Substitutions in a minibinder against a bacterial Rieske domain-containing protein

The starting design was a largely helical minibinder of 77 residues, and it had no well-defined placement on its target, a bacterial Rieske domain-containing protein. All structures and outcomes described here were computed, and none was verified by experiment.

Target sequence: MAEEWVETAAFEALKDGRLTPVFPKGLPALLIRKGNDLYALENRCRHMGCPLAAGTLDGYTLQCPCHDWRFDIRDGGLLAAPEIKLKLYPAEVRGGKVFLRIS

Starting binder sequence: QYFFYDYKEMLRKAKNPRARRIMEEFAEEFDEARENGRLADLVDRTLAKLSSREEKELFLDWFYEYAKEREKERRRQ

Predicted starting complex, target first:
Amino acid sequence: MAEEWVETAAFEALKDGRLTPVFPKGLPALLIRKGNDLYALENRCRHMGCPLAAGTLDGYTLQCPCHDWRFDIRDGGLLAAPEIKLKLYPAEVRGGKVFLRIS
Amino acid sequence: QYFFYDYKEMLRKAKNPRARRIMEEFAEEFDEARENGRLADLVDRTLAKLSSREEKELFLDWFYEYAKEREKERRRQ
Repeated sequence: MAEEWVETAAFEALKDGRLTPVFPKGLPALLIRKGNDLYALENRCRHMGCPLAAGTLDGYTLQCPCHDWRFDIRDGGLLAAPEIKLKLYPAEVRGGKVFLRIS
Repeated sequence: QYFFYDYKEMLRKAKNPRARRIMEEFAEEFDEARENGRLADLVDRTLAKLSSREEKELFLDWFYEYAKEREKERRRQ
């Protein structure tokens, strides 16, 4: 599939530290704003697919709401086994909107 | 909430002998898979061998506790 940039949420709608679900091309993704930084990850836990947007964020640690799996949002890695990763999406702000590269 | 985090006891809770053997095989392969960057593949292959949602959930709960303990052991080396 050719790489494609997809519009999602308005950047100004993102609150610092809030877990914001978006669905570019129907794929469940998660946006996280931390100051001037923007992180975009898949919105399904590697455990049983629970929506990570219902979880919690403490610093850079995203915790799944269902079974307490914890991931580092900077690289997507499960803290207990960093080789197990959430997919990350490149993200850019264009004209006040967040665009994700879906591949 | 009260949890037992004894991963050996969780393995015994796998009532299906086939599922228990699959989980034991995973544990035997864990270190090599991690060293070779293939742990994610091993997890996926193990999930594919398990036939029920209950078995997959038990394996993943057990895996998480097992991985935490193995990571502590690595850090002490």

Each round was built on the best design so far, called the reference, and compared with it. Target residues are identified as such, and all others belong to the binder.

Round 1. F30->Y was worth a look, because it improved predicted binding. The substitution added a hydroxyl to an aromatic ring in helix 2, and the binder now took up a defined position, with Y30 just grazing target A81. So light a contact did not explain the gain. The Y30 variant became the reference.

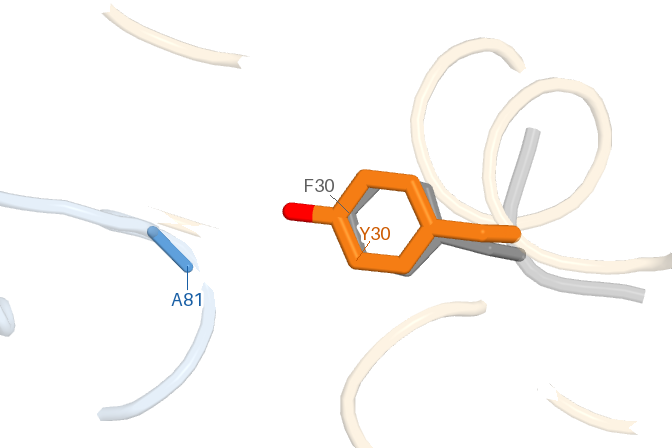
F30->Y beside target A81, with the old side chain in gray, the new one in orange and target residues in blue. Each close-up shows one of several predicted models, with close polar atoms joined by dashes; the text follows the consensus of the predictions, so the two can differ.

Round 2. Once F63->W + Y64->I + E71->W was introduced, the binder was predicted to bind far more loosely. In the reference, helix 4 had set F63 against target W69 and I84, and E71 against target A80. Y64 had hydrogen-bonded to the backbone of target D68 and R70 while lying against target D68, W69, L78 and A80. The variant could not be placed reliably. Isoleucine lacks tyrosine's ring and hydroxyl, a plausible cause, though either bulky tryptophan could also have interfered.

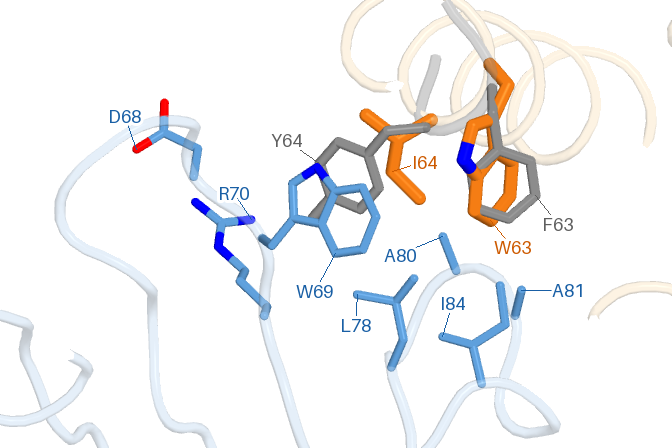
Y64->I and F63->W among target D68, W69, R70, L78, A80 and I84.

Round 3. With L39->V + D61->E + A67->S + E71->F applied, modelled binding was greatly reduced. The backbone of L39, in helix 3, had hydrogen-bonded to target E83. In helix 4, D61 had hydrogen-bonded to target H47, and A67 and E71 had rested on target A80. The binder lost its defined position, and with several parts of the interface altered together, no single substitution could be blamed.

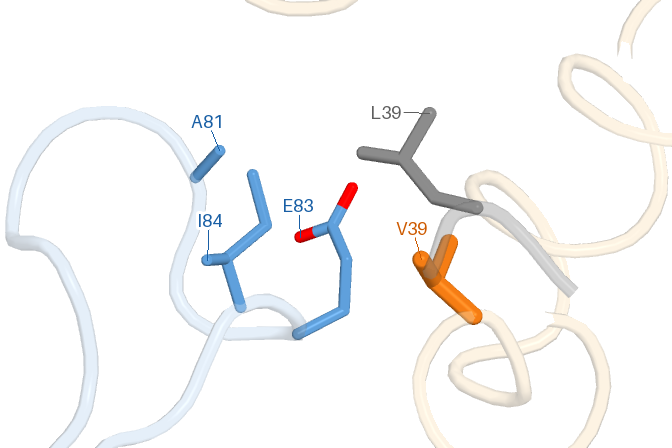
L39->V near target A81, E83 and I84.

Round 4. When R34->W + A40->H + R53->K + A67->V was made, the binder was expected to bind far worse. R34 had hydrogen-bonded to the backbone of target A80, while A40, R53 and A67 had contacted target E83, M48 and A80, respectively. No dependable arrangement remained. Enlarging two alanines at the interface may have crowded it, but that could not be separated from the loss of the arginines.

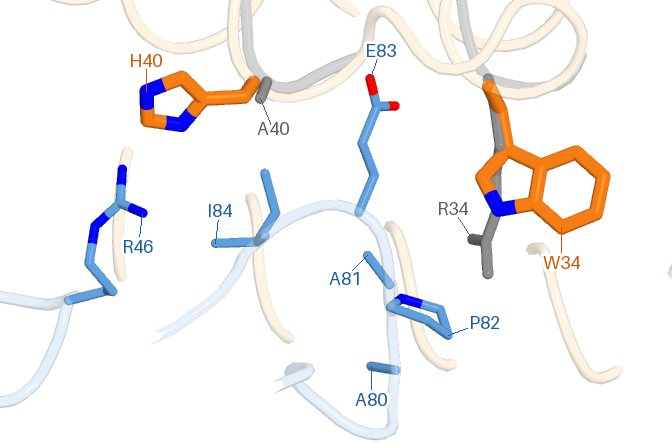
A40->H and R34->W laid onto the reference pose, near target R46, A80, A81, P82, E83 and I84.

Round 5. Following A40->I, the complex was predicted to be far less stable. A40, in helix 3, had sat against target E83, and with isoleucine there the binder had no clear docking position. A bulky, beta-branched side chain probably did not fit where a methyl group had let the helix approach the target loop.

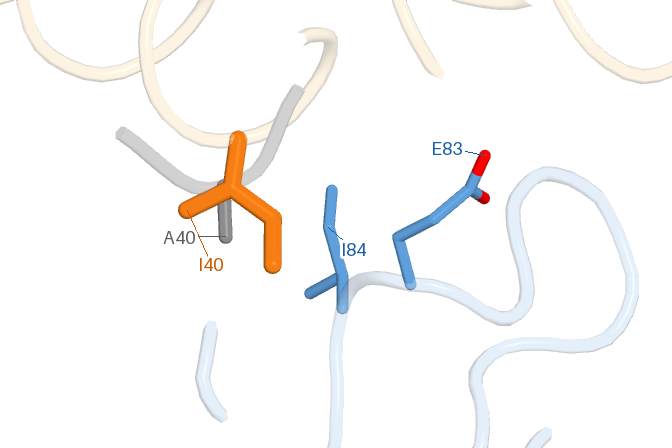
A40->I next to target E83 and I84.

Round 6. Binding was computed for F4->Y + L47->M + E57->R + E71->L, and the result was a loss relative to the reference. Positions 4 and 47 made no lasting target contact before or after. R57 lay against target H47 and M48, as E57 had, while L71 only brushed target L79 and A80, where E71 had rested on the latter. The lighter contact or a change within the binder's fold may have mattered, but the contacts did not settle it.

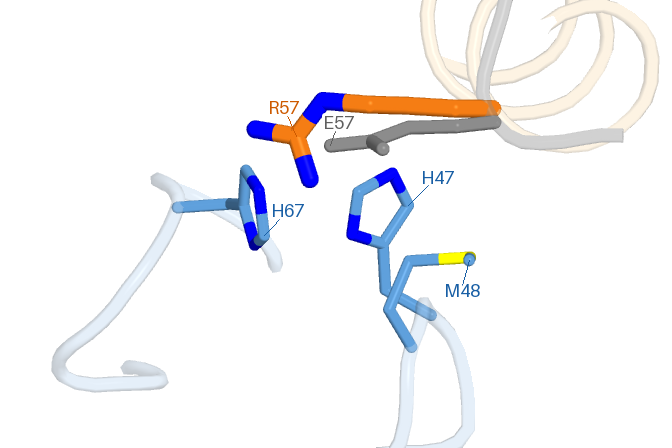
E57->R beside target H47, M48 and H67.

Round 7. R34->M was worth a look, because it left predicted binding about where it was. The hydrogen bond from this helix 2 arginine to the backbone of target A80 disappeared, and methionine made only glancing contact with target E83. That bond therefore seemed to contribute little, as is common for polar contacts that compete with water. The reference kept R34.

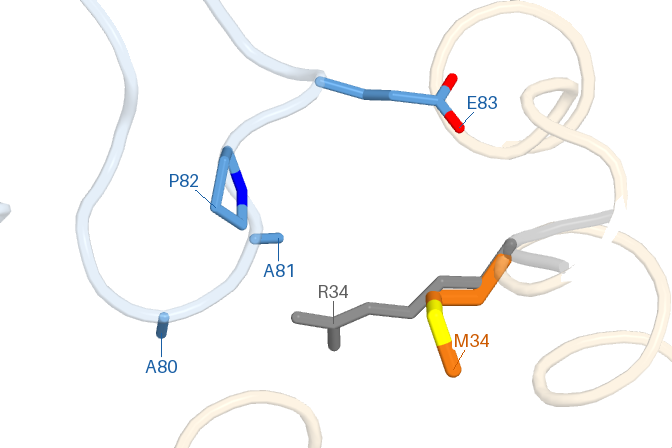
R34->M alongside target A80, A81, P82 and E83.

Round 8. Once Y30->Q + E57->L + K68->Q was introduced, the modelled binder held the target far more loosely. Y30 had grazed target A81, E57 had leaned on target H47 and M48, and K68 had met target A80. The variant found no convincing placement. Removing the tyrosine that helped in round 1 was one candidate cause, though the two helix 4 substitutions also removed charges from the binding face.

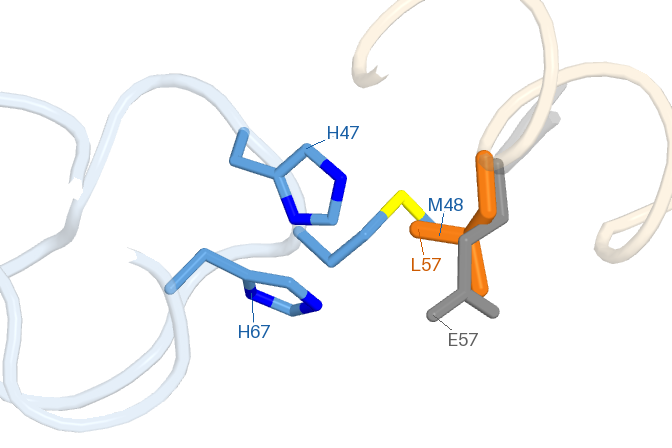
E57->L laid onto the reference pose, with target H47, M48 and H67.

Round 9. With R34->K + L60->V + D61->L + A67->G applied, predicted binding fell sharply. L60 had nestled against target H47 and W69, beside the hydrogen bond from D61 to target H47, and R34 and A67 had both engaged target A80. The binder's position became uncertain. Valine has less reach than leucine, a leucine side chain cannot hydrogen-bond, and glycine tends to destabilize helices, so several losses may have combined.

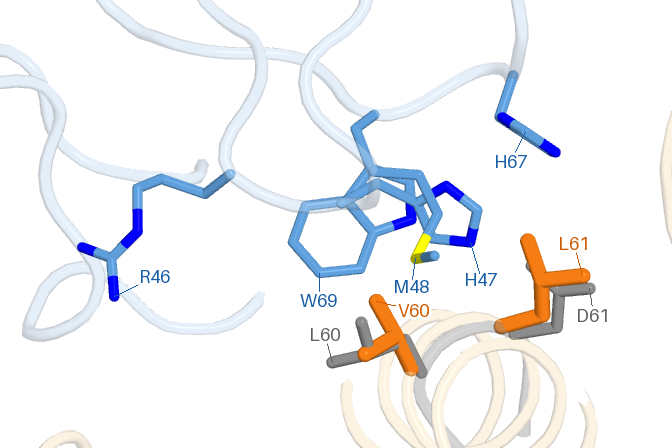
L60->V and D61->L laid onto the reference pose, with target R46, H47, M48, H67 and W69.

Round 10. When F63->Y was made, the binder was predicted to bind far worse. F63 had lain against the hydrophobic side chains of target W69 and I84, and one added hydroxyl was enough to leave the binder without a reliable placement. The site probably offered that group either too little room or no partner to repay the cost of removing it from water.

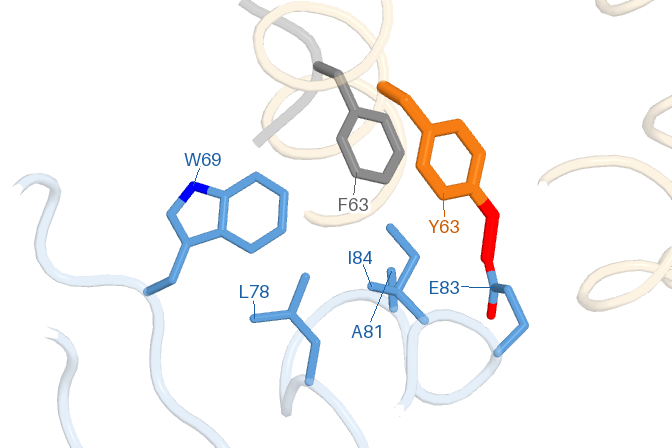
F63->Y among target W69, L78, A81, E83 and I84.

Round 11. Following A40->Y, the modelled complex was much less stable. Alanine's close fit against target E83 again gave way to an undefined binding position. Since both a branched aliphatic residue and an aromatic one had now failed here on their own, size was the likeliest problem. The reference still carried only F30->Y.

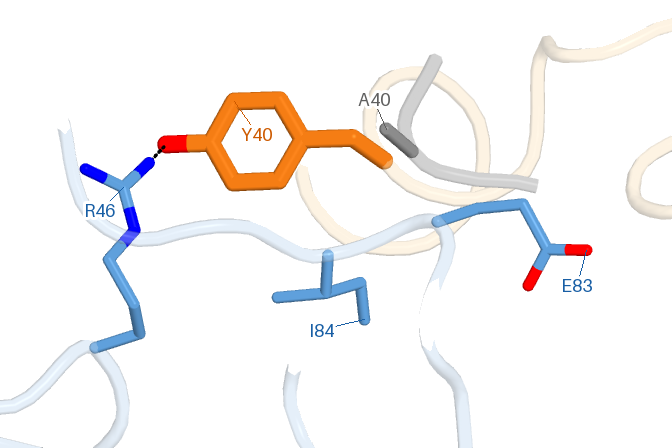
A40->Y near target R46, E83 and I84.

Round 12. Binding was computed for V43->F, and the result was a gain over the reference. This helix 3 position contacted target I84 both before and after. Elsewhere, F63 gained contact with target L78, and E57 lost contact with target H47. The larger ring probably filled the hydrophobic space beside target I84 more completely and shifted how helix 4 sat. F43 joined Y30 in the new reference.

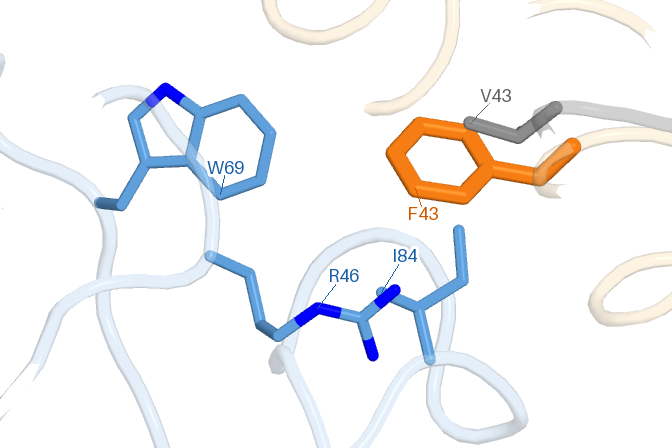
V43->F with target R46, W69 and I84.

Round 13. G37->N + D61->L + Y64->W + A67->G was worth a look, because it severely impaired predicted binding. Loop residue G37 had only skimmed target E83, and A67 had rested on target A80. D61 and Y64 had supplied hydrogen bonds to target H47 and to the backbone of target D68 and R70. No trustworthy pose emerged. Leucine and tryptophan were unlikely to reproduce those bonds, though neither substitution was tested alone.

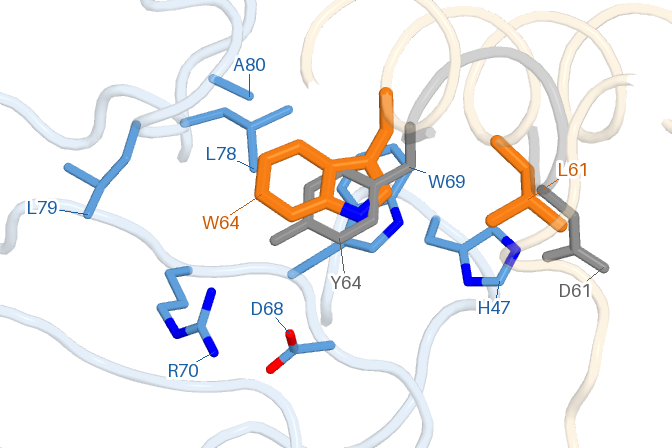
Y64->W and D61->L among target H47, D68, W69, R70, L78 and A80.

Round 14. Once Y30->I + R34->K + Y64->V + E71->V was introduced, the binder was expected to bind much more loosely. In this reference, Y30, R34 and E71 made only faint contacts along the target loop from L79 to E83, whereas Y64 retained its hydrogen bonds and broad packing. The variant did not settle on the target. Losing Y64 was the most obvious suspect, but the helpful Y30 had gone too.

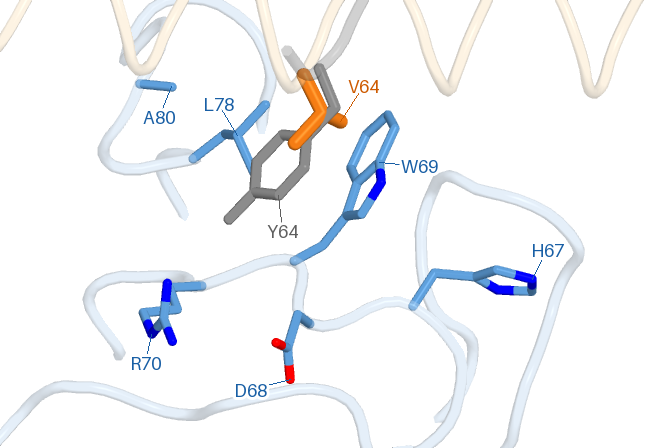
Y64->V laid onto the reference pose, with target H67, D68, W69, R70, L78 and A80.

Round 15. With E57->R applied, predicted binding was roughly maintained. Glutamate and arginine both lay against target M48 from helix 4. Tolerance of a charge reversal suggested that this contact relied on the aliphatic stretch the two side chains share. The reference was unchanged.

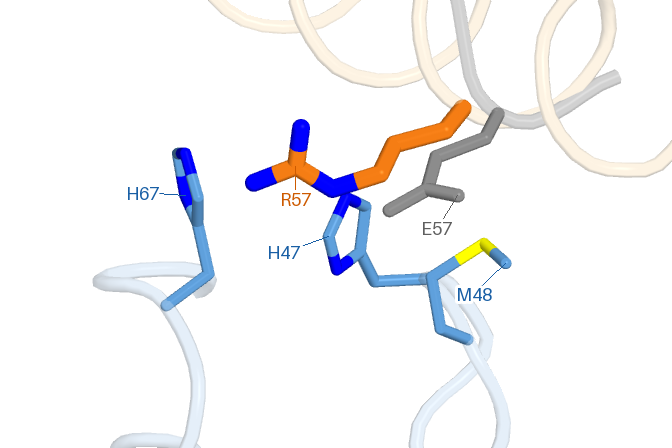
E57->R near target H47, M48 and H67.

Round 16. When L39->K was made, the binder was computed to bind far worse. L39 had both packed against target E83 and hydrogen-bonded to it through the backbone. Lysine might have seemed a natural partner for that glutamate, yet the binder lost its defined placement. Leucine's hydrophobic bulk may have been needed to seat this end of helix 3 and present its backbone to the target.

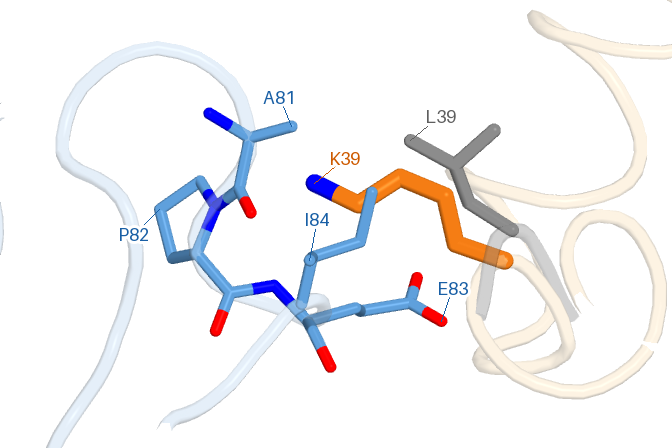
L39->K beside target A81, P82, E83 and I84.

Round 17. Following R38->E + L50->M + E57->R + E71->L, the complex was predicted to be more stable. Position 38 gave up a faint contact with target E83, and position 50 stayed off the interface. Position 57 still met target M48, and position 71 still brushed target L79 and A80. Elsewhere, R34 gained a salt bridge with target E83, while hydrogen bonds were lost from the L39 and A40 backbones to target E83 and from Y64 to the backbone of target R70. This mixed exchange did not clearly explain the gain, and no substitution could take sole credit. All four were carried forward.

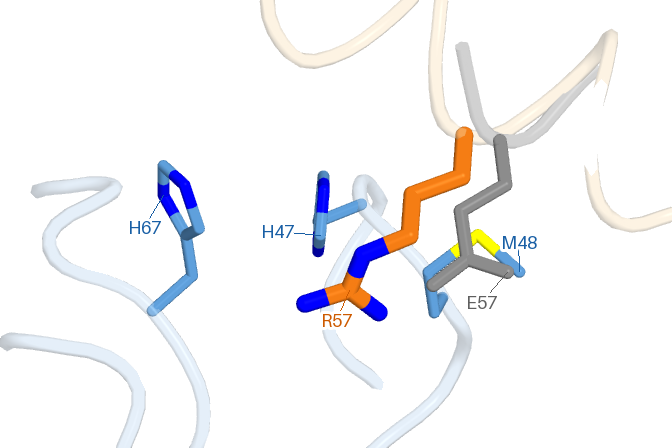
E57->R shown with target H47, M48 and H67.

Round 18. Binding was computed for Y2->P + A14->V + R34->V, and the result was a gain over the reference. Loop positions 2 and 14 had no persistent target contact in either form. V34 gave up the salt bridge and only grazed target E83, and F63 lost contact with target I84. However, the L39 and A40 backbones regained their hydrogen bonds to target E83, as did Y64 to the backbone of target R70. Removing the arginine may have freed target E83 to engage helix 3, although R34->M alone had been neutral in an earlier reference and the loop substitutions could have contributed. All three entered the reference.

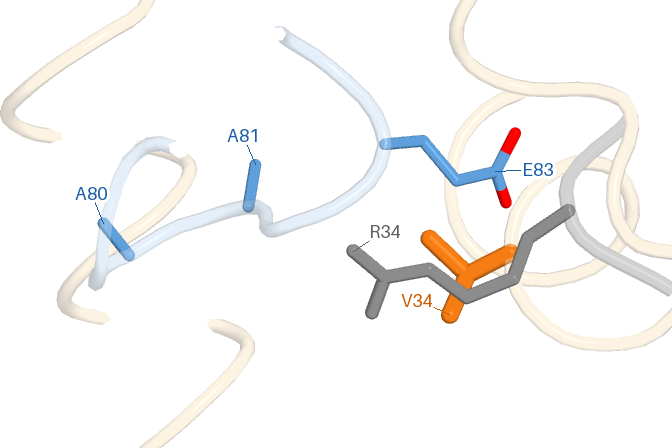
R34->V near target A80, A81 and E83.

Round 19. L60->M was worth a look, because it impaired predicted binding. Methionine contacted target H47 and W69 as leucine had, and F63 regained contact with target I84, so the contacts did not account for the loss. The branched, less flexible leucine may have matched this surface better. L60 was retained.

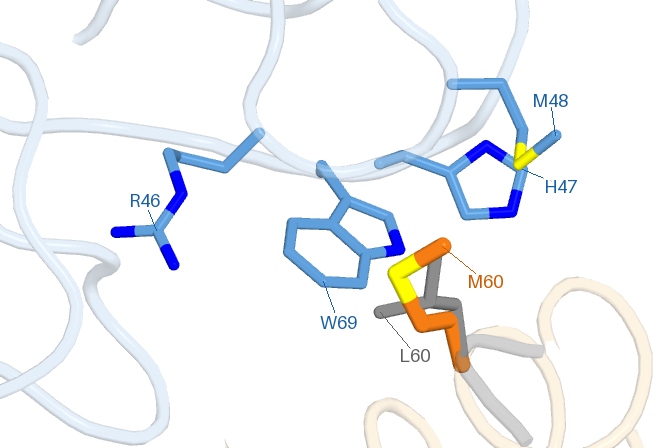
L60->M among target R46, H47, M48 and W69.

The best design was the one from round 18, carrying Y2->P + A14->V + F30->Y + R34->V + R38->E + V43->F + L50->M + E57->R + E71->L. It was predicted to bind far better than the starting design, and its interface was modelled with confidence.

Final binder sequence: QPFFYDYKEMLRKVKNPRARRIMEEFAEEYDEAVENGELADLFDRTLAKMSSREEKRLFLDWFYEYAKERLKERRRQ

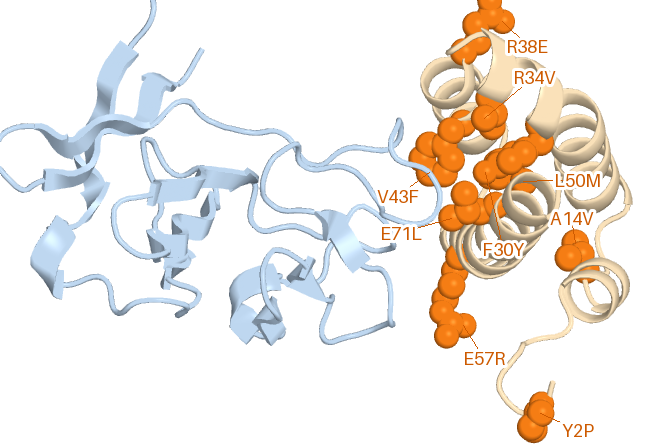
The whole final complex, with the target in pale blue, the binder in pale orange and side chains that differ from the start as orange spheres.

The predictions favored a binder that laid helices 3 and 4 across a target surface made mostly of loops. At the center they favored hydrophobic side chains of particular shapes: phenylalanine at 43 against target I84, leucine at 60 against target H47 and W69, and phenylalanine at 63 against target W69 and L78. Tyrosine at 64 combined broad packing with hydrogen bonds to the backbone of target D68 and R70, and aspartate at 61 hydrogen-bonded to target H47. A small alanine at 67 met target A80, as did L71. Every variant that replaced D61, Y64 or A67 fared far worse, though always in company with other substitutions.

Against target E83, the predictions favored leucine at 39 and alanine at 40, both hydrogen-bonding through the backbone. Tyrosine was preferred to phenylalanine at 30 despite its slight contact. Salt bridges from D44 to target R46 and from K68 to target D68, neither tested in isolation, completed the interface along with the long side chains of R53 and R57 on target M48. Positions 34 and 57 tolerated some variety. The predictions argued against bulk at 40, lysine at 39, methionine at 60, a ring hydroxyl at 63, and replacing several central helix 4 contacts at once.